Antibody Fv design against a Vibrio TusA-related sulfurtransferase

The site on this Vibrio TusA-related sulfurtransferase posed a mixed chemical problem. One helix displayed methionine, leucine and valine beside lysine, arginine and glutamine, while the neighbouring N-terminal strand offered backbone polar groups. A binder had to cover nonpolar surface while accommodating the charged and polar groups around it.

Target sequence: MTEIQLDLVHERCPMSLLVVKRAFKQLTLNQLLSVRLADKSSVSDILQYLSKQNAQVDCLEERETTLIKIRKQDN

Starting antibody Fv: VH: QVQLVQSGAEVKKPGASVKVSCKGSGYISSSDLSHWVRQAPGQRLEWIGEIDLGNGNTKYNQKFKGRVTLTVDISASTAYMELSSLRSEDTAVYYCARANIGGPPLGAPTIWGQGTLVTVSS VL: DVVMTQSPLSLPVTPGEPASISCRSSQSLLEDQGYNFLNWYLQKPGQSPQLLIYGASKRFSGVPDRFSGSGSGTDFTLKISRVEAEDVGVYYCMQDDEPPYTFGQGTKVEIK

The predicted pose of the binder on its target:
Amino acid sequence: MTEIQLDLVHERCPMSLLVVKRAFKQLTLNQLLSVRLADKSSVSDILQYLSKQNAQVDCLEERETTLIKIRKQDN
Amino acid sequence: QVQLVQSGAEVKKPGASVKVSCKGSGYISSSDLSHWVRQAPGQRLEWIGEIDLGNGNTKYNQKFKGRVTLTVDISASTAYMELSSLRSEDTAVYYCARANIGGPPLGAPTIWGQGTLVTVSS
Amino acid sequence: DVVMTQSPLSLPVTPGEPASISCRSSQSLLEDQGYNFLNWYLQKPGQSPQLLIYGASKRFSGVPDRFSGSGSGTDFTLKISRVEAEDVGVYYCMQDDEPPYTFGQGTKVEIK
Repeated sequence: MTEIQLDLVHERCPMSLLVVKRAFKQLTLNQLLSVRLADKSSVSDILQYLSKQNAQVDCLEERETTLIKIRKQDN
Repeated sequence: QVQLVQSGAEVKKPGASVKVSCKGSGYISSSDLSHWVRQAPGQRLEWIGEIDLGNGNTKYNQKFKGRVTLTVDISASTAYMELSSLRSEDTAVYYCARANIGGPPLGAPTIWGQGTLVTVSS
Repeated sequence: DVVMTQSPLSLPVTPGEPASISCRSSQSLLEDQGYNFLNWYLQKPGQSPQLLIYGASKRFSGVPDRFSGSGSGTDFTLKISRVEAEDVGVYYCMQDDEPPYTFGQGTKVEIK
């Protein structure tokens, strides 16, 4: 099962959130989604969205970017 | 940049099956989708379904339930649509179209194959 | 299914004049962040569809600026500010909000 990898370093909300929402809906159970972002408000909005979903979420800070790793879970 | 080339026209009898191929010229990313859309003579475009090129997951228009199967061969960069139990009303041009969910335009089909005419006649 | 209704279905135009095509959806295509899942396609004679507008109002790469889209929710409009001969064909609106994704009936634009 292939991990979906999104590079959103050059995107900002609302587009970055829209991309993540659409991609999350396409995931199969236990499929991984990784998202790289530079915009801190985008990170905040995306984490808030994901907190309302059935997903395991890990957030990793790197130099000037944030990597969010998401695994879709069942209810 | 990506070009989609579909297999050639088919003439089939009612009750037969047809399998249309759609070969892409470029790299398949994990966020790519392939849509399938048909157009009967003089009719509007009709969405058949989509296949996620990264994970093989499918969504089908329920109108075609049980008759359509979408598959992908990632190593060949080729998507397939198979339609079984053909009827005369299935006569149409069948299109594949590529989309990407990793940015704008958010999964809207952007690159279309040339179309494959499938004619179903007795 | 979301029903997409276009008007007019036939639109004869004089080159250099504006054209306007309406599309209505049976339910709202507007999502919480203000994006509309409404796309416009042109199918030129003998060709595959090509994307013109996505998100109701955003021109796709390479599309001339004489094409513009507007509207939100259930009512959408495609405008061509000055029709050229190469613009002839059938225009379709499409919703990609809720599967099955659906198209309008098409508007045939032709030179009179």

All structures and outcomes described here were computed by a predictive model, and none was measured. Binder residues carry the prefix H: (heavy chain) or L: (light chain), and target residues carry none. Numbering is sequential along each chain and follows no antibody scheme.

In the starting design, CDR-H3 lay against the helix from Met15 to Gln26. The light chain met Leu17, Leu18, Lys21 and Arg22, while CDR-H1 and CDR-H2 reached the N-terminal segment, Gln26, Thr28 and Gln31.

Round 1. Mutation of H:lysine 59 to glutamate improved predicted binding. This CDR-H2 lysine had only grazed Gln26, and the glutamate made no lasting target contact. However, H:Glu50 gained a salt bridge to Arg22, which lost its packing with L:Phe37 and its hydrogen bonds to the H:Leu106 and L:Asp96 backbones. The charge reversal may have acted indirectly, by making the surroundings of the basic helix more negative. It was carried forward.

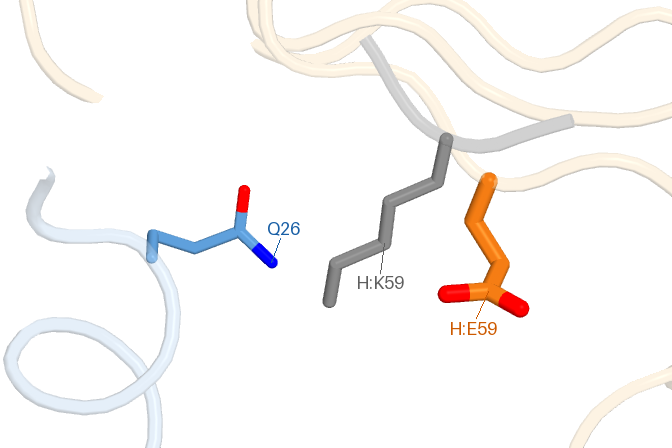
H:lysine 59 to glutamate near Gln26, with the old side chain gray, the new one orange and the target residue blue. The close-ups each come from a single predicted structure, whose polar contacts are dashed; the text goes by what most predictions agree on, which may be fewer bonds.

Round 2. Changing H:serine 31 to aspartate and H:proline 104 to glycine caused a large predicted loss. The CDR-H1 serine had brushed Leu6, and the CDR-H3 proline had rested on Met15. The variant could not be placed reliably. Glycine may have loosened the loop and removed packing, but its effect was inseparable from that of the added charge.

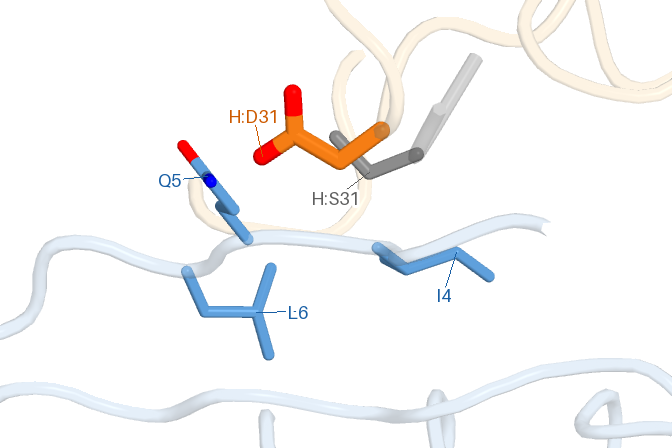
H:serine 31 to aspartate, with target Ile4, Gln5 and Leu6.

Round 3. Mutation of L:tyrosine 35 to valine sharply reduced predicted binding. The CDR-L1 ring had lain against Leu18, and no dependable bound arrangement emerged without it. The short, branched valine probably could not cover the same surface.

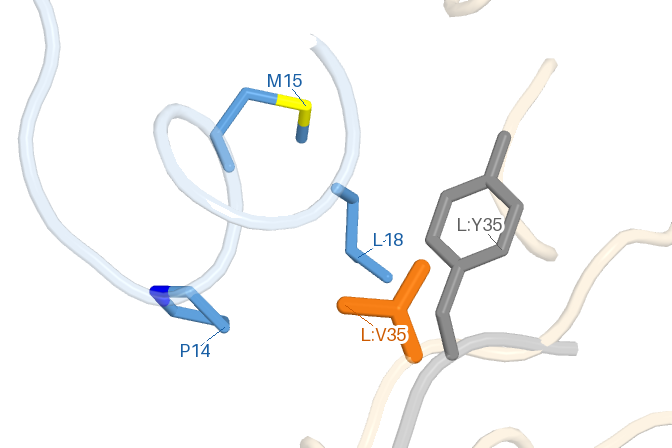
L:tyrosine 35 to valine, with target Pro14, Met15 and Leu18.

Round 4. Together, H:serine 31 to glycine and H:leucine 33 to methionine were predicted to destabilize the complex. In CDR-H1, glycine gave up a faint contact with Leu6, and methionine skimmed only Gln26, where leucine had also reached Arg22. That arginine left H:Glu50 and H:Ile101 and regained the contacts lost in round 1, a shift attributable to neither mutation alone.

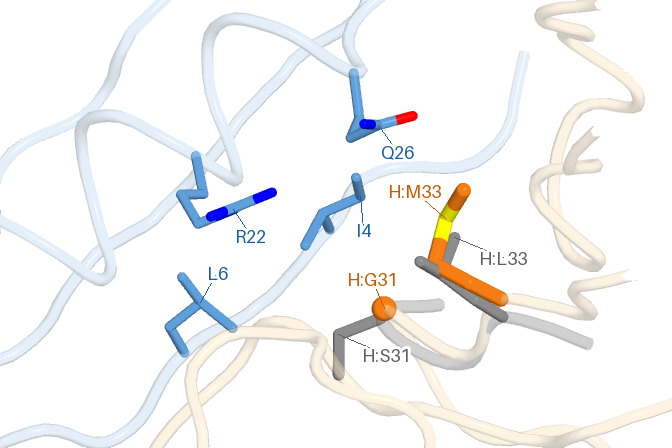
H:serine 31 to glycine and H:leucine 33 to methionine, with target Ile4, Leu6, Arg22 and Gln26.

Round 5. With H:serine 30 to arginine and L:tyrosine 101 to leucine, the design was far less likely to bind, by the model. The CDR-H1 serine had hydrogen-bonded to the Gln5 backbone, and the CDR-L3 tyrosine had lightly met Arg22. No credible complex resulted. Arginine may have been too bulky beside the strand, or the lost ring may have supported nearby loops.

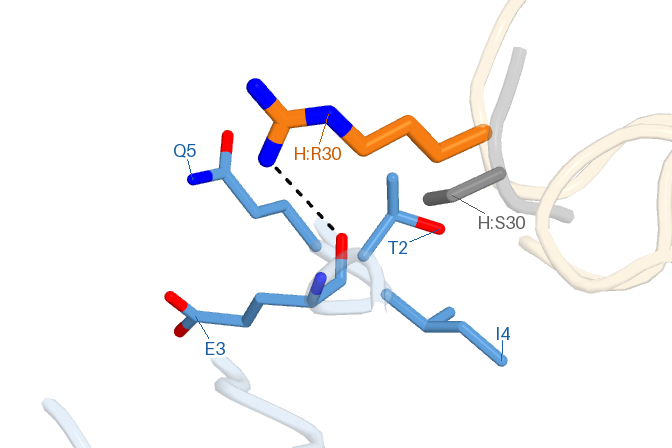
H:serine 30 to arginine, with target Thr2 through Gln5.

Round 6. Pairing H:asparagine 55 to methionine with H:isoleucine 101 to glutamate was predicted to be severely damaging. The CDR-H2 asparagine had hydrogen-bonded to Gln31 and the Gln26 backbone, while the CDR-H3 isoleucine had fitted against Arg22, Ala23 and Gln26. The variant's placement was uncertain. Burying a carboxylate was a plausible cost, even near arginine, although methionine also lacked the hydrogen-bonding amide.

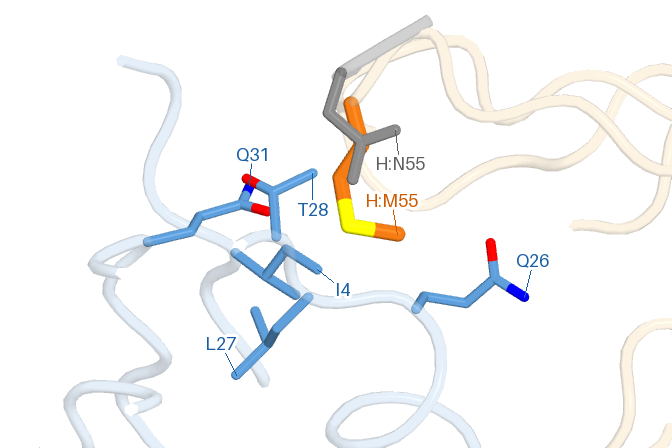
H:asparagine 55 to methionine, overlaid on the earlier design's pose, with target Ile4, Gln26, Thr28 and Gln31.

Round 7. Trimming H:isoleucine 101 to valine reduced predicted binding. Firm packing on Arg22, Ala23 and Gln26 gave way to glancing contacts with Val19, Ala23 and Gln26. Arg22 again traded H:Glu50 for its earlier partners, and H:Gly54 lost its hydrogen bond to Thr2. Since both side chains are nonpolar and branched, the extra carbon of isoleucine appeared to fill useful space.

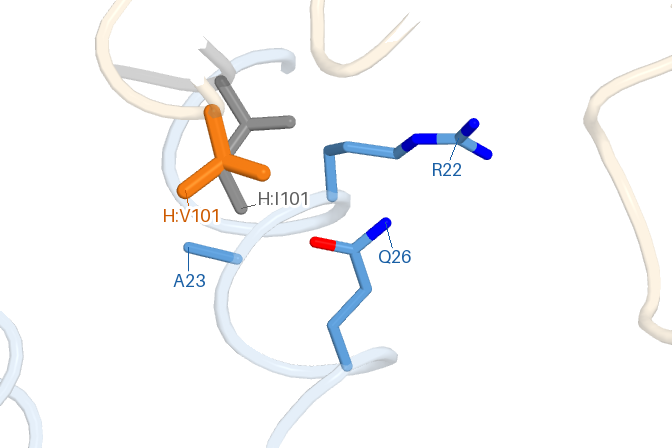
H:isoleucine 101 to valine, with target Arg22, Ala23 and Gln26.

Round 8. Mutating H:glycine 103 to serine and H:proline 104 to alanine brought a large predicted loss. The glycine had lain just within reach of Val19, and the proline had covered Met15. No reliable structure was obtained. Both original residues have unusual backbone preferences, so even small replacements may have reshaped the CDR-H3 tip.

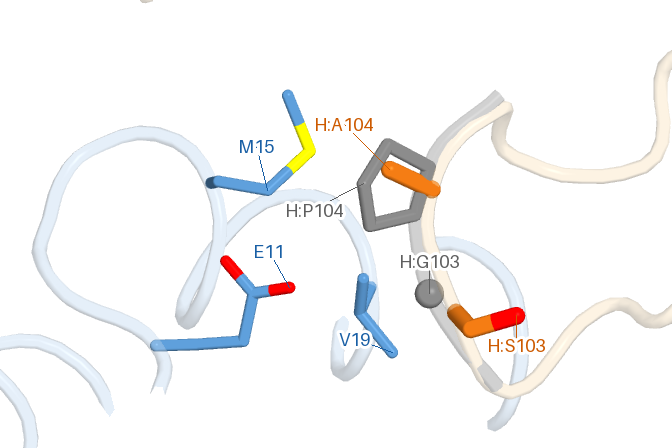
H:glycine 103 to serine and H:proline 104 to alanine, with target Glu11, Met15 and Val19.

Round 9. The mutations H:glycine 102 to lysine and H:glycine 107 to arginine were predicted to destabilize the complex greatly. In CDR-H3, H:Gly102 had skirted Leu6, Leu8 and Val19, and H:Gly107 had grazed Arg22. The model found no convincing fit, perhaps because long cationic side chains crowded the interface or repelled the basic helix.

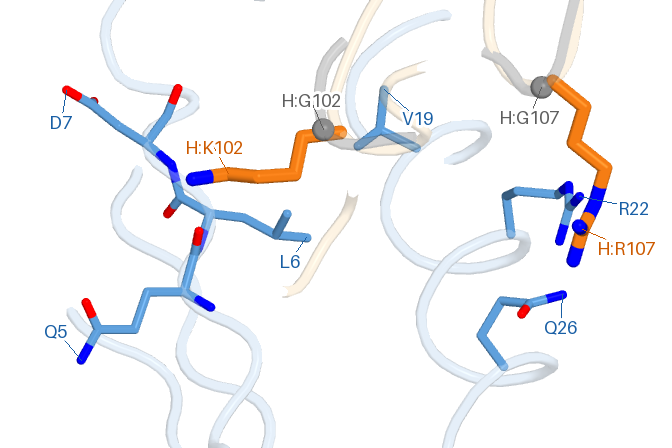
H:glycine 102 to lysine and H:glycine 107 to arginine, overlaid on the earlier design's pose, with target Leu6, Val19 and Arg22.

Round 10. Changing L:tyrosine 35 to leucine greatly reduced predicted binding. With the ring on Leu18 removed, the binding geometry was again unresolved. Taken with round 3, this suggested that hydrophobicity alone was insufficient and that the reach, flat face or hydroxyl of tyrosine mattered.

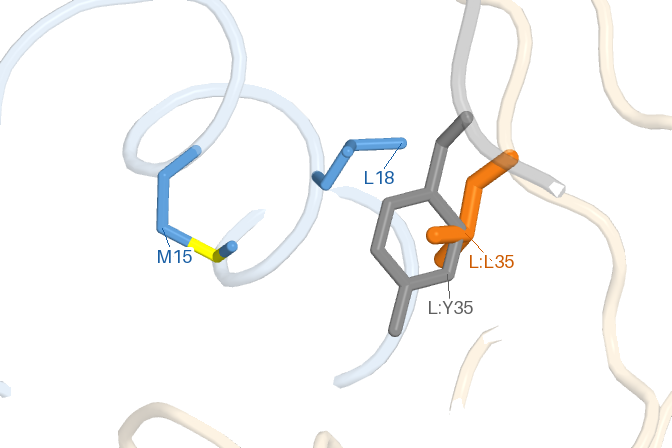
L:tyrosine 35 to leucine, with target Met15 and Leu18.

Round 11. Combining H:aspartate 52 to leucine with H:asparagine 55 to threonine produced a predicted gain. In CDR-H2, leucine packed against Ile4, whereas aspartate had merely brushed Gln26. Threonine exchanged the asparagine's hydrogen bonds for packing on Thr2 and Ile4, and H:Asn57 took over bonding to Gln31. Better nonpolar coverage of Ile4 apparently outweighed the lost contacts of H:Gly54 with Thr2 and H:Ile101 with Gln26. Both mutations entered the best design so far.

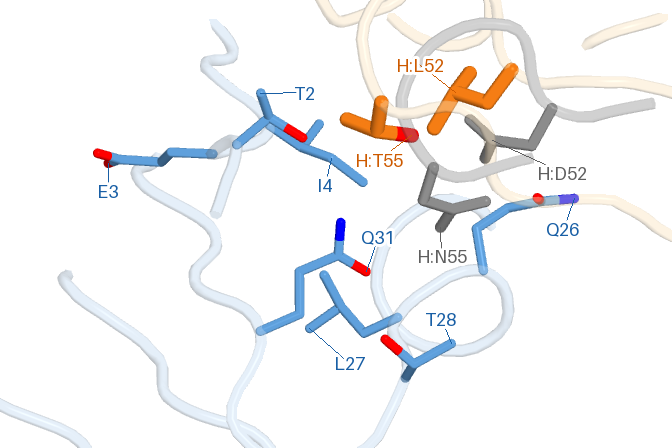
H:aspartate 52 to leucine and H:asparagine 55 to threonine, with target Thr2, Ile4, Gln26 and Gln31.

Round 12. Mutation of H:threonine 110 to glutamate left predicted binding essentially unchanged. Neither residue at this CDR-H3 position held a steady contact with the target, which probably explained the tolerance. The mutation was not retained.

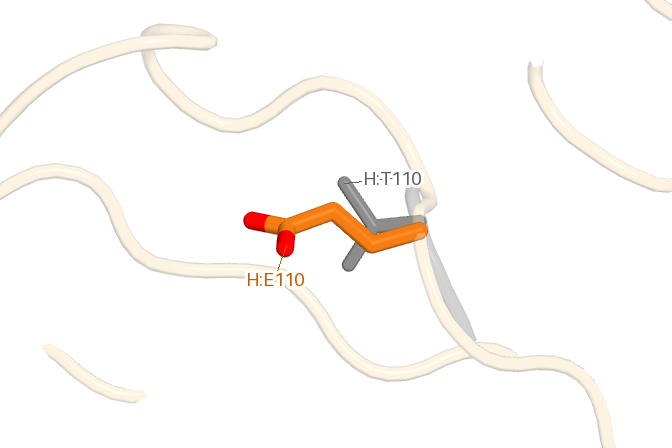
H:threonine 110 to glutamate, with no target residue near enough to draw.

Round 13. Converting H:leucine 106 to glutamine was predicted to be highly damaging. The CDR-H3 leucine had spanned Met15, Leu18 and Val19. Glutamine kept only Met15, although its backbone hydrogen-bonded to Arg22, and H:Pro104 lost its packing. The salt bridges changed partners, Arg22 passing from H:Glu50 to L:Asp96 and Lys21 from L:Glu31 to L:Asp32. A polar amide seemed poorly suited to this hydrophobic patch.

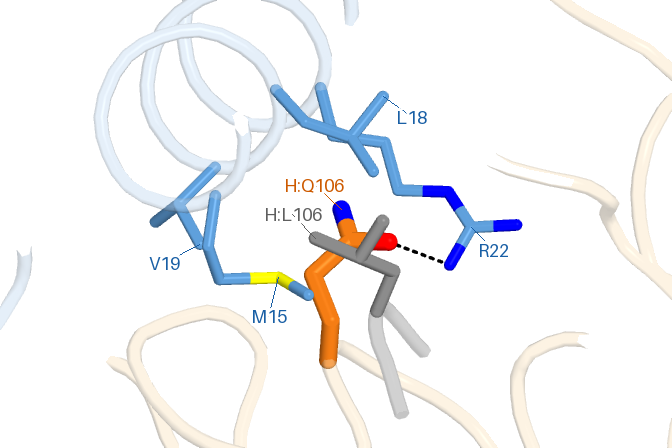
H:leucine 106 to glutamine, with target Met15, Leu18, Val19 and Arg22.

Round 14. A variant carrying H:glutamate 50 to glutamine and L:glutamine 33 to phenylalanine was less likely to bind, by the model. The neutral CDR-H2 residue lost the Arg22 salt bridge and the Gln26 hydrogen bond. In CDR-L1, phenylalanine added Leu18 to existing contacts with Pro14 and Leu17, but L:Glu31 came off Leu18. The lost polar interactions may have dominated, though neither mutation was tested alone.

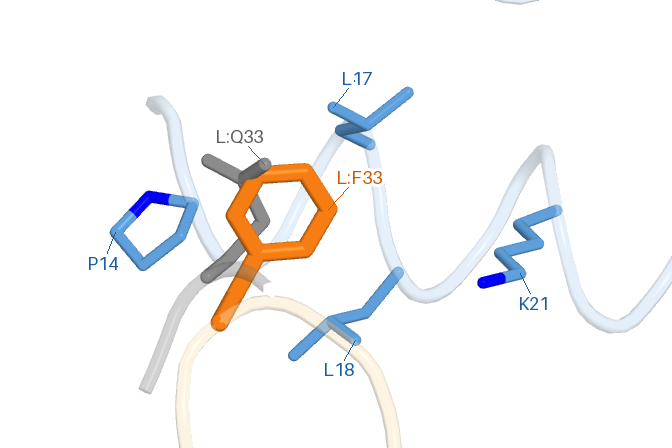
L:glutamine 33 to phenylalanine, with target Pro14, Leu17, Leu18 and Lys21.

Round 15. Mutating H:isoleucine 101 to lysine and H:proline 104 to leucine reduced predicted binding steeply. The isoleucine had sat against Arg22 and Ala23, and the proline against Met15. No trustworthy arrangement remained. Lysine may have placed like charge beside Arg22, while leucine may have removed a restraint on the loop.

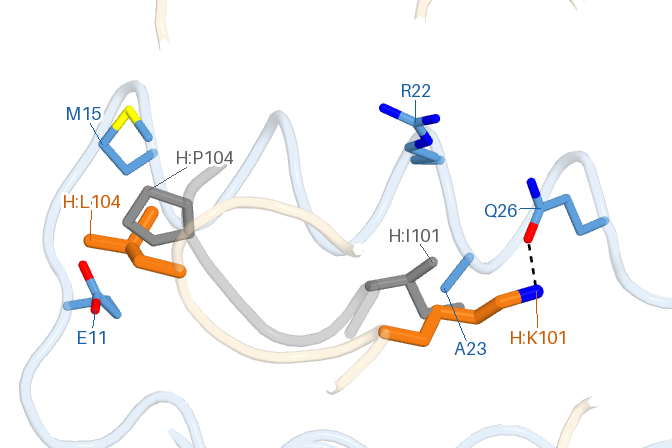
H:isoleucine 101 to lysine and H:proline 104 to leucine, with target Met15, Arg22, Ala23 and Gln26.

Round 16. The combination of H:serine 30 to phenylalanine and H:isoleucine 101 to aspartate gave a large predicted loss. The new contacts could not be established, but phenylalanine had no hydroxyl to offer the Gln5 backbone, and aspartate was unlikely to reproduce the packing on Arg22 and Ala23. Either could have been responsible.

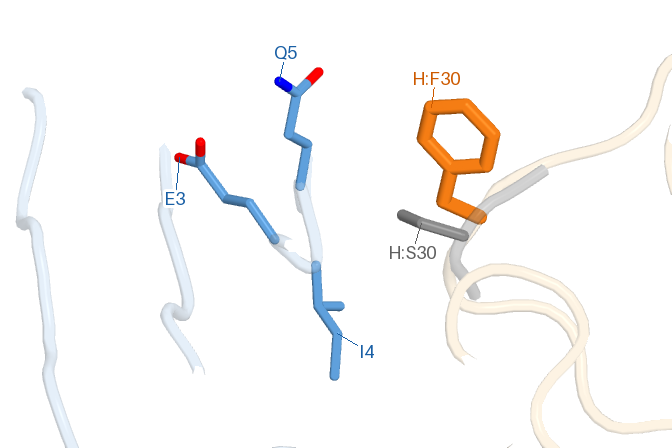
H:serine 30 to phenylalanine, with target Glu3, Ile4 and Gln5.

Round 17. Reverting H:leucine 52 to aspartate while changing L:tyrosine 35 to phenylalanine was predicted to destabilize the complex. Aspartate only grazed Ile4, where leucine had packed, and H:Thr55 shifted from Thr2 to Gln31. Phenylalanine preserved the Leu18 contact. Uncovering Ile4 seemed the likelier cause, although a role for the tyrosine hydroxyl was not excluded.

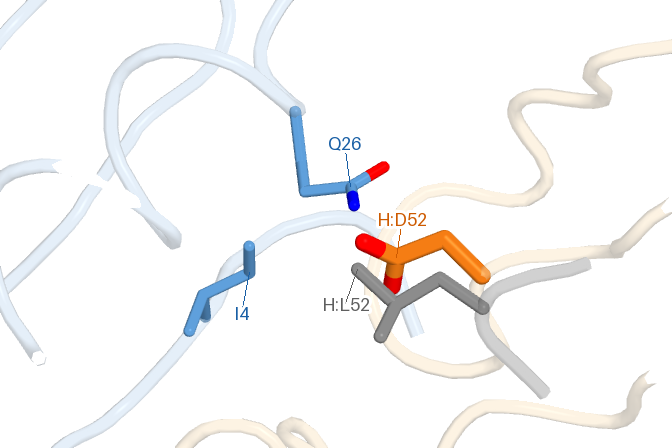
H:leucine 52 to aspartate, with target Ile4 and Gln26.

Round 18. Changing H:threonine 55 to phenylalanine while reverting H:glutamate 59 to lysine was predicted to be advantageous. The ring extended packing from Thr2 and Ile4 to Met1 and Glu3, and H:Gly54 formed a backbone-to-backbone hydrogen bond with Met1. Lysine lightly met Lys25 and Gln26. Arg22 left H:Glu50 and H:Ile101 and bonded to the H:Leu106 backbone. Because round 1 had favored glutamate, the ring was the more plausible source of the gain, but it was not tested separately. Both mutations were kept.

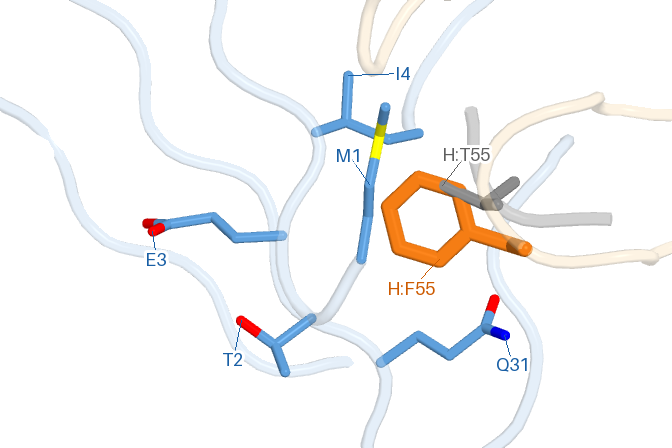
H:threonine 55 to phenylalanine, with target Met1 through Ile4 and Gln31.

The round 18 design was the best overall, with a confidently modelled interface and predicted binding far above that of the start. Its only net mutations were H:aspartate 52 to leucine and H:asparagine 55 to phenylalanine.

Final design: VH: QVQLVQSGAEVKKPGASVKVSCKGSGYISSSDLSHWVRQAPGQRLEWIGEILLGFGNTKYNQKFKGRVTLTVDISASTAYMELSSLRSEDTAVYYCARANIGGPPLGAPTIWGQGTLVTVSS VL: DVVMTQSPLSLPVTPGEPASISCRSSQSLLEDQGYNFLNWYLQKPGQSPQLLIYGASKRFSGVPDRFSGSGSGTDFTLKISRVEAEDVGVYYCMQDDEPPYTFGQGTKVEIK

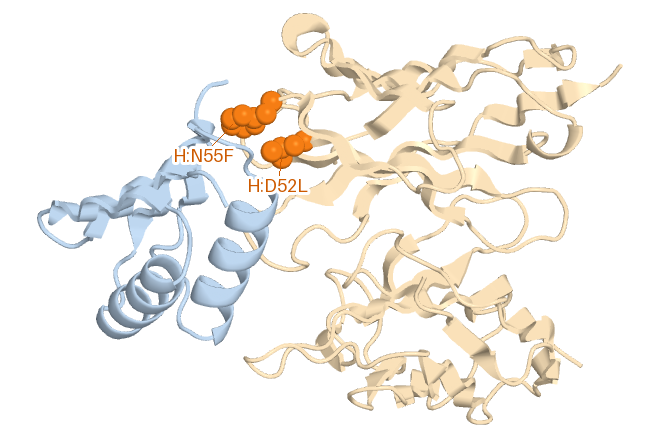
The final complex, with the target pale blue, the binder pale orange and side chains differing from the start as orange spheres.

Against this target, the predictions favored nonpolar coverage of two surfaces. At the N-terminal segment, they favored leucine at H:52 together with an aromatic ring at H:55, flanked by a small hydrogen-bonding residue such as H:Ser30. On the helix, they favored a full-sized isoleucine at H:101, leucine at H:106 over Met15, Leu18 and Val19, and tyrosine at L:35 against Leu18. Polar partners completed the interface: L:Glu31 for Lys21, L:Asp96 or H:Glu50 for Arg22, and H:Glu50 and H:Asn57 for Gln26 and Gln31.

Single mutations argued against a shorter side chain at H:101, a polar one at H:106 or an aliphatic one at L:35. With less certainty, because the mutations came in pairs, the predictions also disfavored charge at H:101, bulk at H:30, neutralizing H:Glu50, and replacing H:Pro104 or the CDR-H3 glycines.